The target is UPF0102 protein AUJ89_02515, from unclassified Candidatus Omnitrophota.

Target sequence: MAKTKEVGRWAECIAAHFLNIKGFKILSRNFNTRFGEIDIVAQGDGVIAFVEVRFRGKGSYLLPEETITYKKQQRIKTAASIYMNSFDLTDANVRFDVICVSKDKWFMLPNVRHIVDAF

Starting minibinder: METPEERYERQVRASREFIRKHPGTKAGEMARRVLEALLEDPEFYIKYRIQLEVDEDGELFMFFLENAQ

Every structure and outcome described here is a computed prediction, and none has been measured in an experiment.

The first variant puts V34D into the starting design, the initial baseline. V34, in binder helix 2, rests against target I21. The edit is predicted to impair binding. The variant has no reliable pose, possibly because a charged carboxylate is costly to bury beside isoleucine.

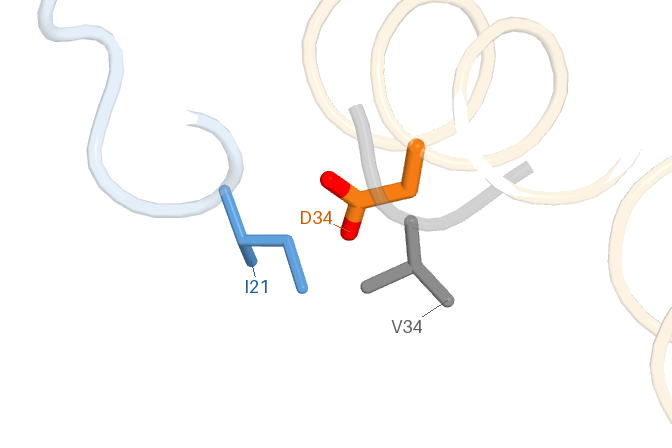
V34D near target I21, overlaid on the earlier pose, with the old side chain gray, the new one orange and the target blue. Only one of the repeated predictions is pictured each time, with dashes for its possible hydrogen bonds; a bond that most other predictions lack is treated as absent in the text.

E66Q changes a binder loop residue with no lasting target contact. Predicted binding is about the same, and the baseline stays. Glutamine finds no steady partner either, so this charge seems to matter little.

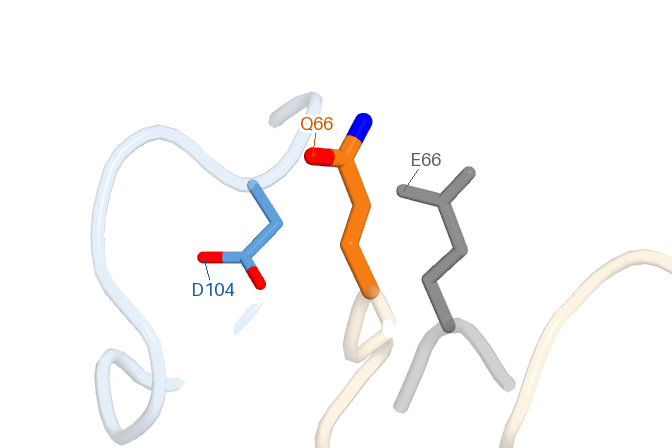
E66Q near target D104, with the old binder overlaid on the new pose.

Y45R/F64M replaces two binder aromatics. Y45, in helix 3, packs against and hydrogen-bonds to target H17, while F64, in strand 2, touches target I14 and V112. The modelled interaction gets weaker, and the pair is dropped. The binder cannot be placed with confidence, and either edit could be responsible.

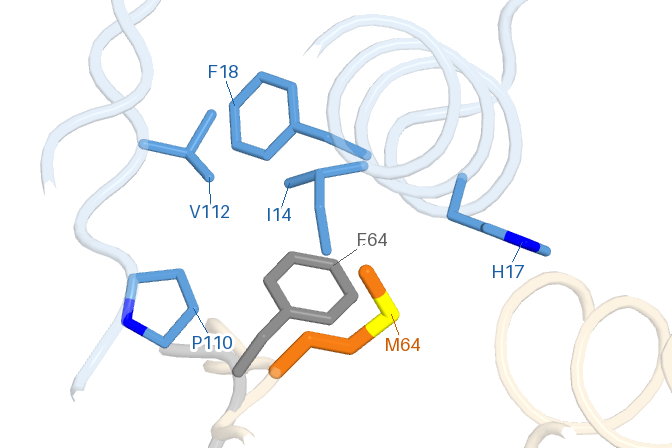
F64M overlaid on the earlier pose, with target I14, H17, F18, P110 and V112.

E36K/F64M pairs the same strand edit with a charge reversal at binder E36, a helix 2 residue with no steady target contact. This is a far better predicted binder and becomes the baseline. M64 touches target I14 and N111, with a backbone hydrogen bond to N111, and target I21 trades contact with binder V34 for binder L52. K36 has no steady partner, so any effect it has is probably indirect. Neither edit can be credited alone.

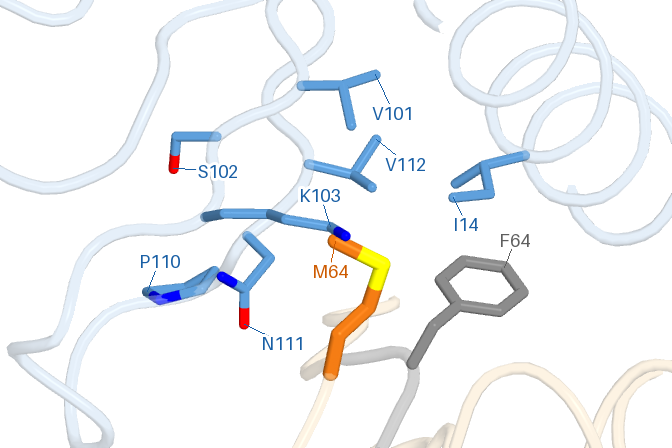
F64M among target I14, V101, P110, N111 and V112.

F61Y adds a hydroxyl to a ring in binder strand 2 that lies against target P110. The modelled interaction is essentially unchanged, so F61 stays. Tyrosine keeps the proline contact, which suggests that the shared ring does the work.

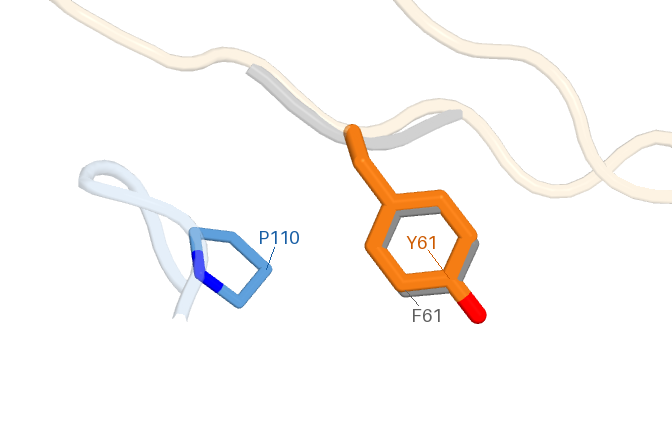
F61Y beside target P110.

M30Q alters a residue in binder helix 2 that only grazes target I21. The edit is predicted to boost binding and is carried forward. Q30 hydrogen-bonds to the backbone of target I21, as does binder R33, which also gains packing against target K22 and G23. Binder D41 loses a hydrogen bond to target H17. The amide supplies a donor that methionine lacks, which probably suits the exposed carbonyls at the end of the target helix.

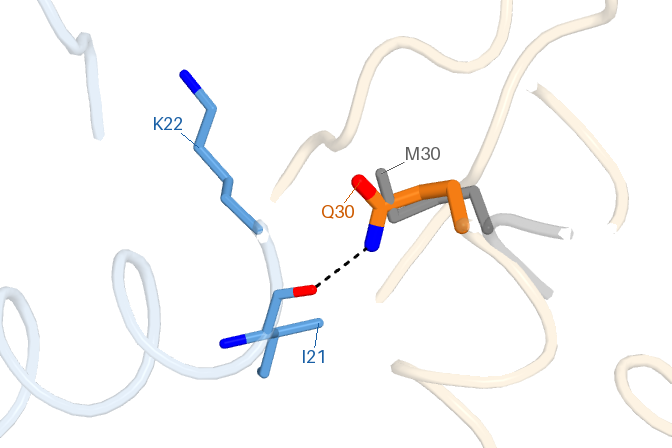
M30Q beside target I21 and K22.

Y45Q/L60Q edits binder Y45, now against target I21, and L60 in strand 2, which meets target F18, I21 and K22. The pair is predicted to destabilize the complex severely and is discarded. No dependable pose emerges. Polar amides are probably poor substitutes on this largely nonpolar patch, though the two effects cannot be separated.

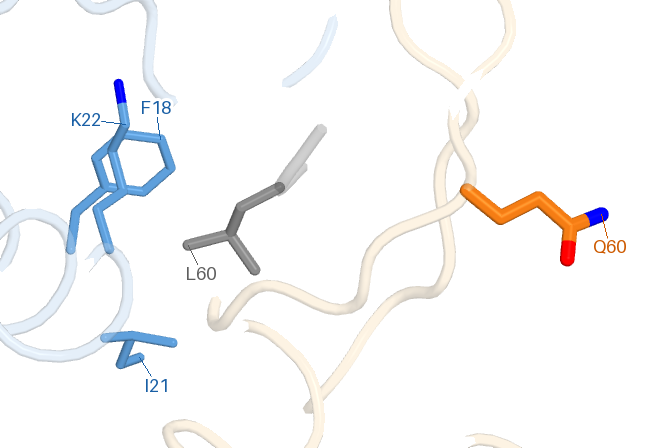
L60Q overlaid on the earlier pose, with target F18, I21 and K22.

R7Q/M64F changes binder R7, in helix 1 and without a steady target contact, and M64, which in this baseline touches target W10 and N111. The modelled interaction gets stronger, and both edits join the baseline. F64 keeps those contacts and the backbone hydrogen bond while adding target I14 and V101. Q7 stays unengaged, and binder Y45 eases off target I21. The broader ring plausibly fills the site better, although this variant does not isolate it.

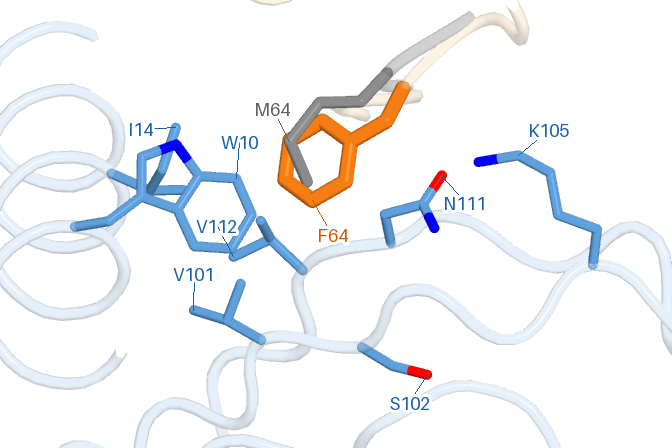
M64F among target W10, I14, V101, N111 and V112.

Y45A trims a binder side chain that now just brushes target H17 and I21. The result is a much poorer predicted binder, so Y45 stays. The variant has no trustworthy pose, which such light contacts do not explain. The tyrosine may help hold the binder's own fold together.

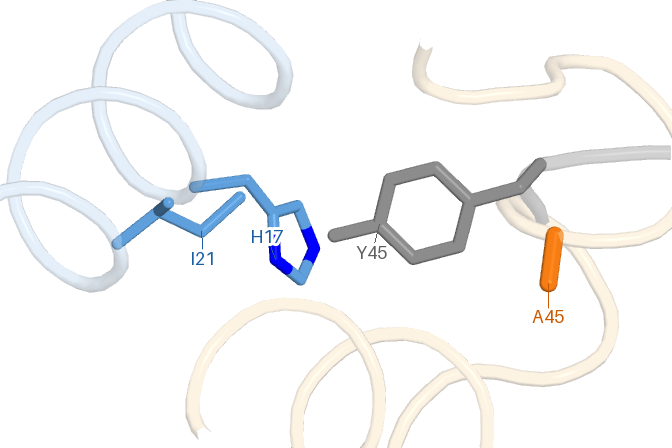
Y45A beside target H17 and I21.

In Y48F/L52M, the binder residues replaced are Y48 of helix 3, against target W10, and L52 of strand 1, against target I21. The edits are predicted to diminish binding sharply, and neither is kept. F48 touches target W10 and I14, but M52 has no steady contact and the pose shifts. Binder Q30 loses its hydrogen bond and L60 leaves target F18 and I21, while binder V34 and D41 pick up target I21 and H17, respectively. The rearrangement apparently costs more than it returns.

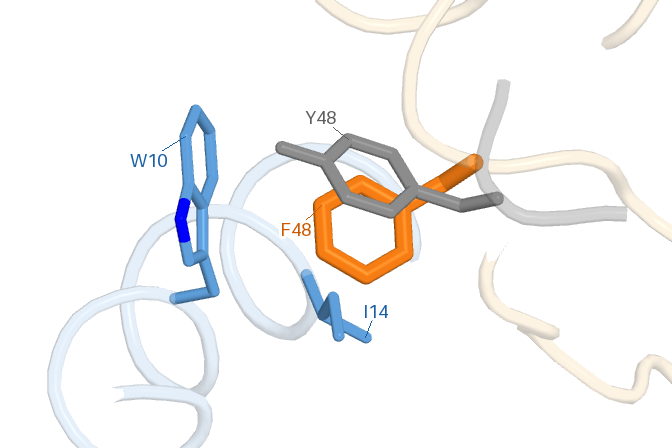
Y48F beside target W10 and I14.

Q7N/Q30M shortens binder Q7, which has no steady target partner, and removes the Q30 amide that bonds to the backbone of target I21. The modelled interaction gets much weaker, and the baseline holds. N7 remains unengaged and M30 only skims I21. The pose shifts, again bringing in binder V34 and D41, while binder R33, L52 and L60 lose packing. The missing amide is the likely cause, given the earlier result for M30Q alone, but N7 may contribute.

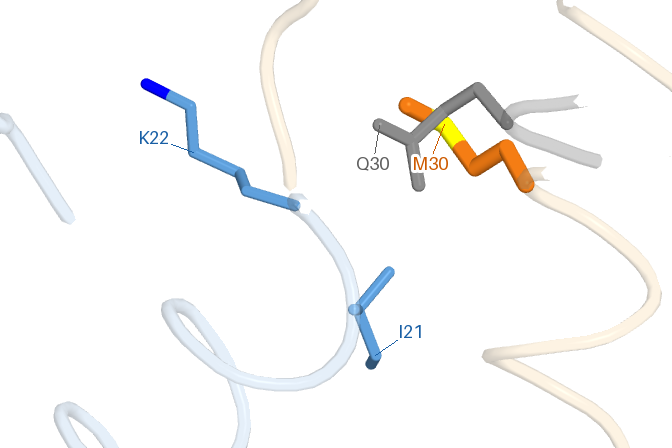
Q30M beside target I21 and K22.

L52A/L60I reshapes two binder leucines that share target I21, with L60 also reaching target F18 and K22. This variant is predicted to impair binding greatly and is set aside. A52 hardly reaches I21, I60 misses F18, and binder Q30 and R33 lose their hydrogen bonds to I21. New contacts from binder Y45 to target H17 and binder I50 to target I14 do not compensate. Leucine's length and branching seem to matter at one or both sites.

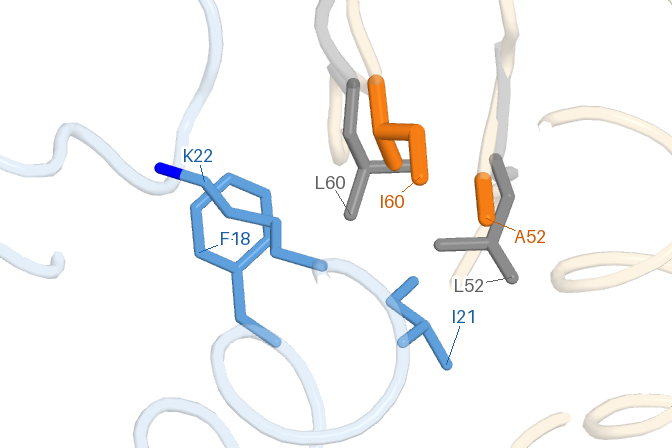
L52A and L60I with target F18, I21 and K22.

F64M, now on its own, replaces the binder ring that contacts target W10, I14, V101 and N111. It is predicted to destabilize the complex, so F64 stays. M64 keeps the backbone hydrogen bond but loses V101, suggesting that the flexible chain fills the site less fully. The earlier gain from E36K/F64M may therefore have come from K36, or depended on that earlier background.

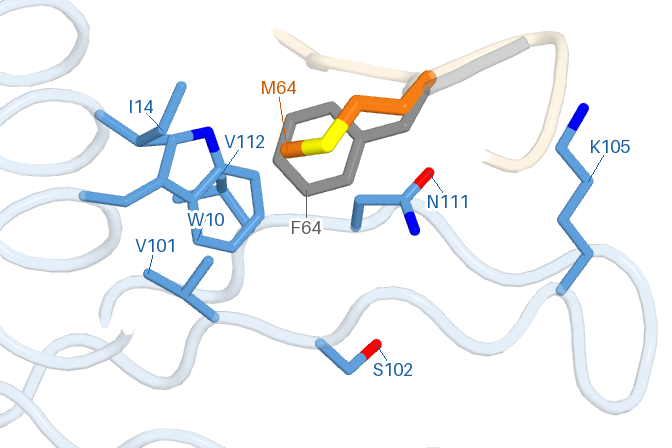
F64M among target W10, I14, V101, N111 and V112.

F63V/F64M combines that edit with a change to its neighbor in binder strand 2, F63, which covers target L109 and P110. A far poorer predicted binder results, leaving the baseline in place. V63 only grazes target N111, and M64 misses target I14 and V101. Binder F44 loses target C13, although binder Y45 and M62 gain hydrogen bonds to target H17 and V112, respectively. The drop is larger than for F64M alone, which points to a role for the F63 ring.

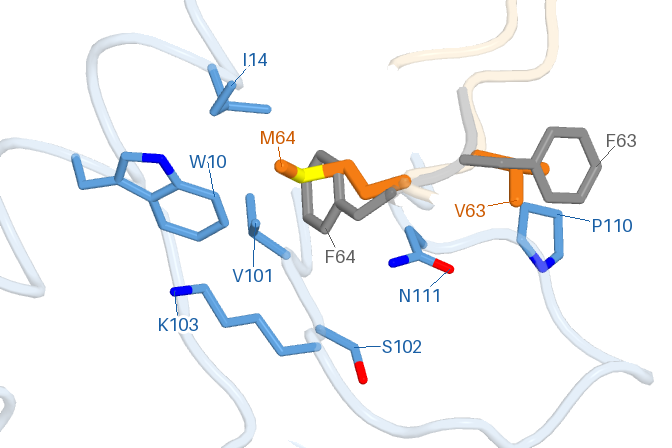
F63V and F64M with target W10, I14, V101, P110 and N111.

A37L/Y48F enlarges A37, which sits against target I21 from binder helix 2, and takes the hydroxyl off binder Y48, next to target W10. The pair is predicted to diminish binding substantially and is not kept. No pose is well defined. Leucine may crowd I21, but Y48F appears in both this variant and Y48F/L52M, so the hydroxyl could matter too.

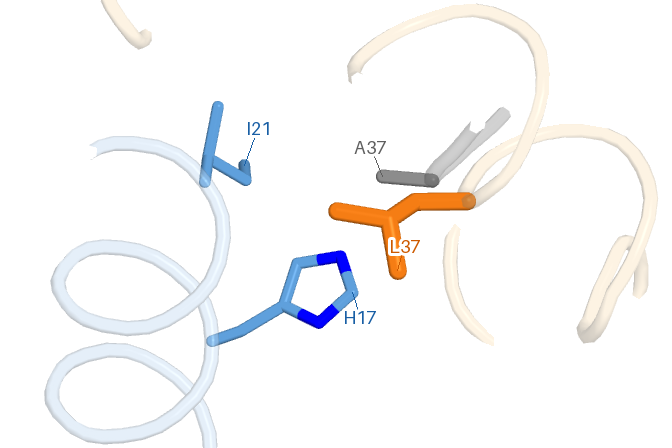
A37L beside target H17 and I21.

F44S/F64V removes the ring of F44, which spans target C13, I14 and H17 from binder helix 3, and that of binder F64, against target W10, I14, V101 and N111. The modelled interaction gets far weaker, and the edits are dropped. S44 makes no steady contact, and V64 keeps its backbone hydrogen bond but packs only against W10 and I14. Binder Y45 engages target H17, which probably cannot replace so much nonpolar surface.

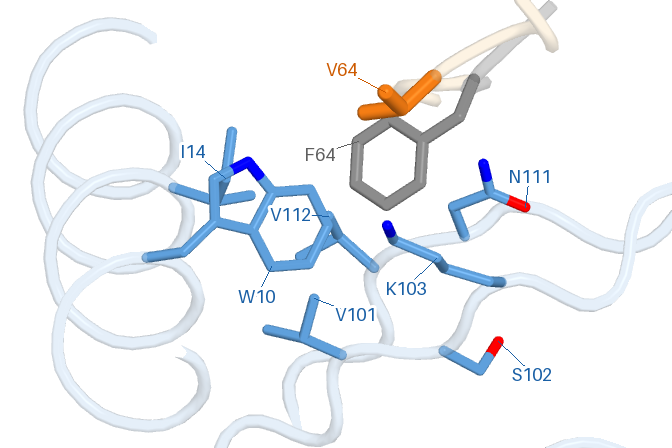
F64V among target W10, I14, V101, N111 and V112.

The best design overall is the baseline set by R7Q/M64F. It differs from the start by R7Q/M30Q/E36K and is a far better predicted binder, with a confidently modelled interface.

Final sequence: METPEEQYERQVRASREFIRKHPGTKAGEQARRVLKALLEDPEFYIKYRIQLEVDEDGELFMFFLENAQ

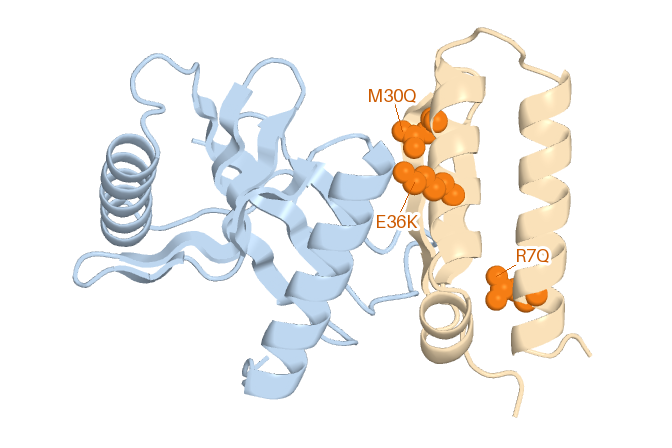
The final complex, with the target pale blue, the binder pale orange and the side chains changed from the start as orange spheres.

The predictions favor a binder that covers this target's nonpolar helix face and neighboring strand while hydrogen-bonding to the helix's end. Binder Q30 and R33 supply donors to the backbone of target I21. Around that residue, the favored arrangement has a small alanine at binder position 37 and leucines at 52 and 60. Aromatic rings cover much of the rest: binder F44 on target C13, I14 and H17, binder Y48 on target W10, and binder F63 on target L109 and P110. Binder position 64 prefers phenylalanine, which reaches target W10, I14 and V101 and, like binder M62, forms a backbone hydrogen bond with target N111.

Binder position 61 accepts phenylalanine or tyrosine, and 66 accepts glutamate or glutamine, while Y45 is worth keeping despite its light contact. The predictions disfavor aspartate at binder position 34, methionine in place of Q30, and variants that shrink the packing residues or make them polar, though much of that last evidence comes from paired edits.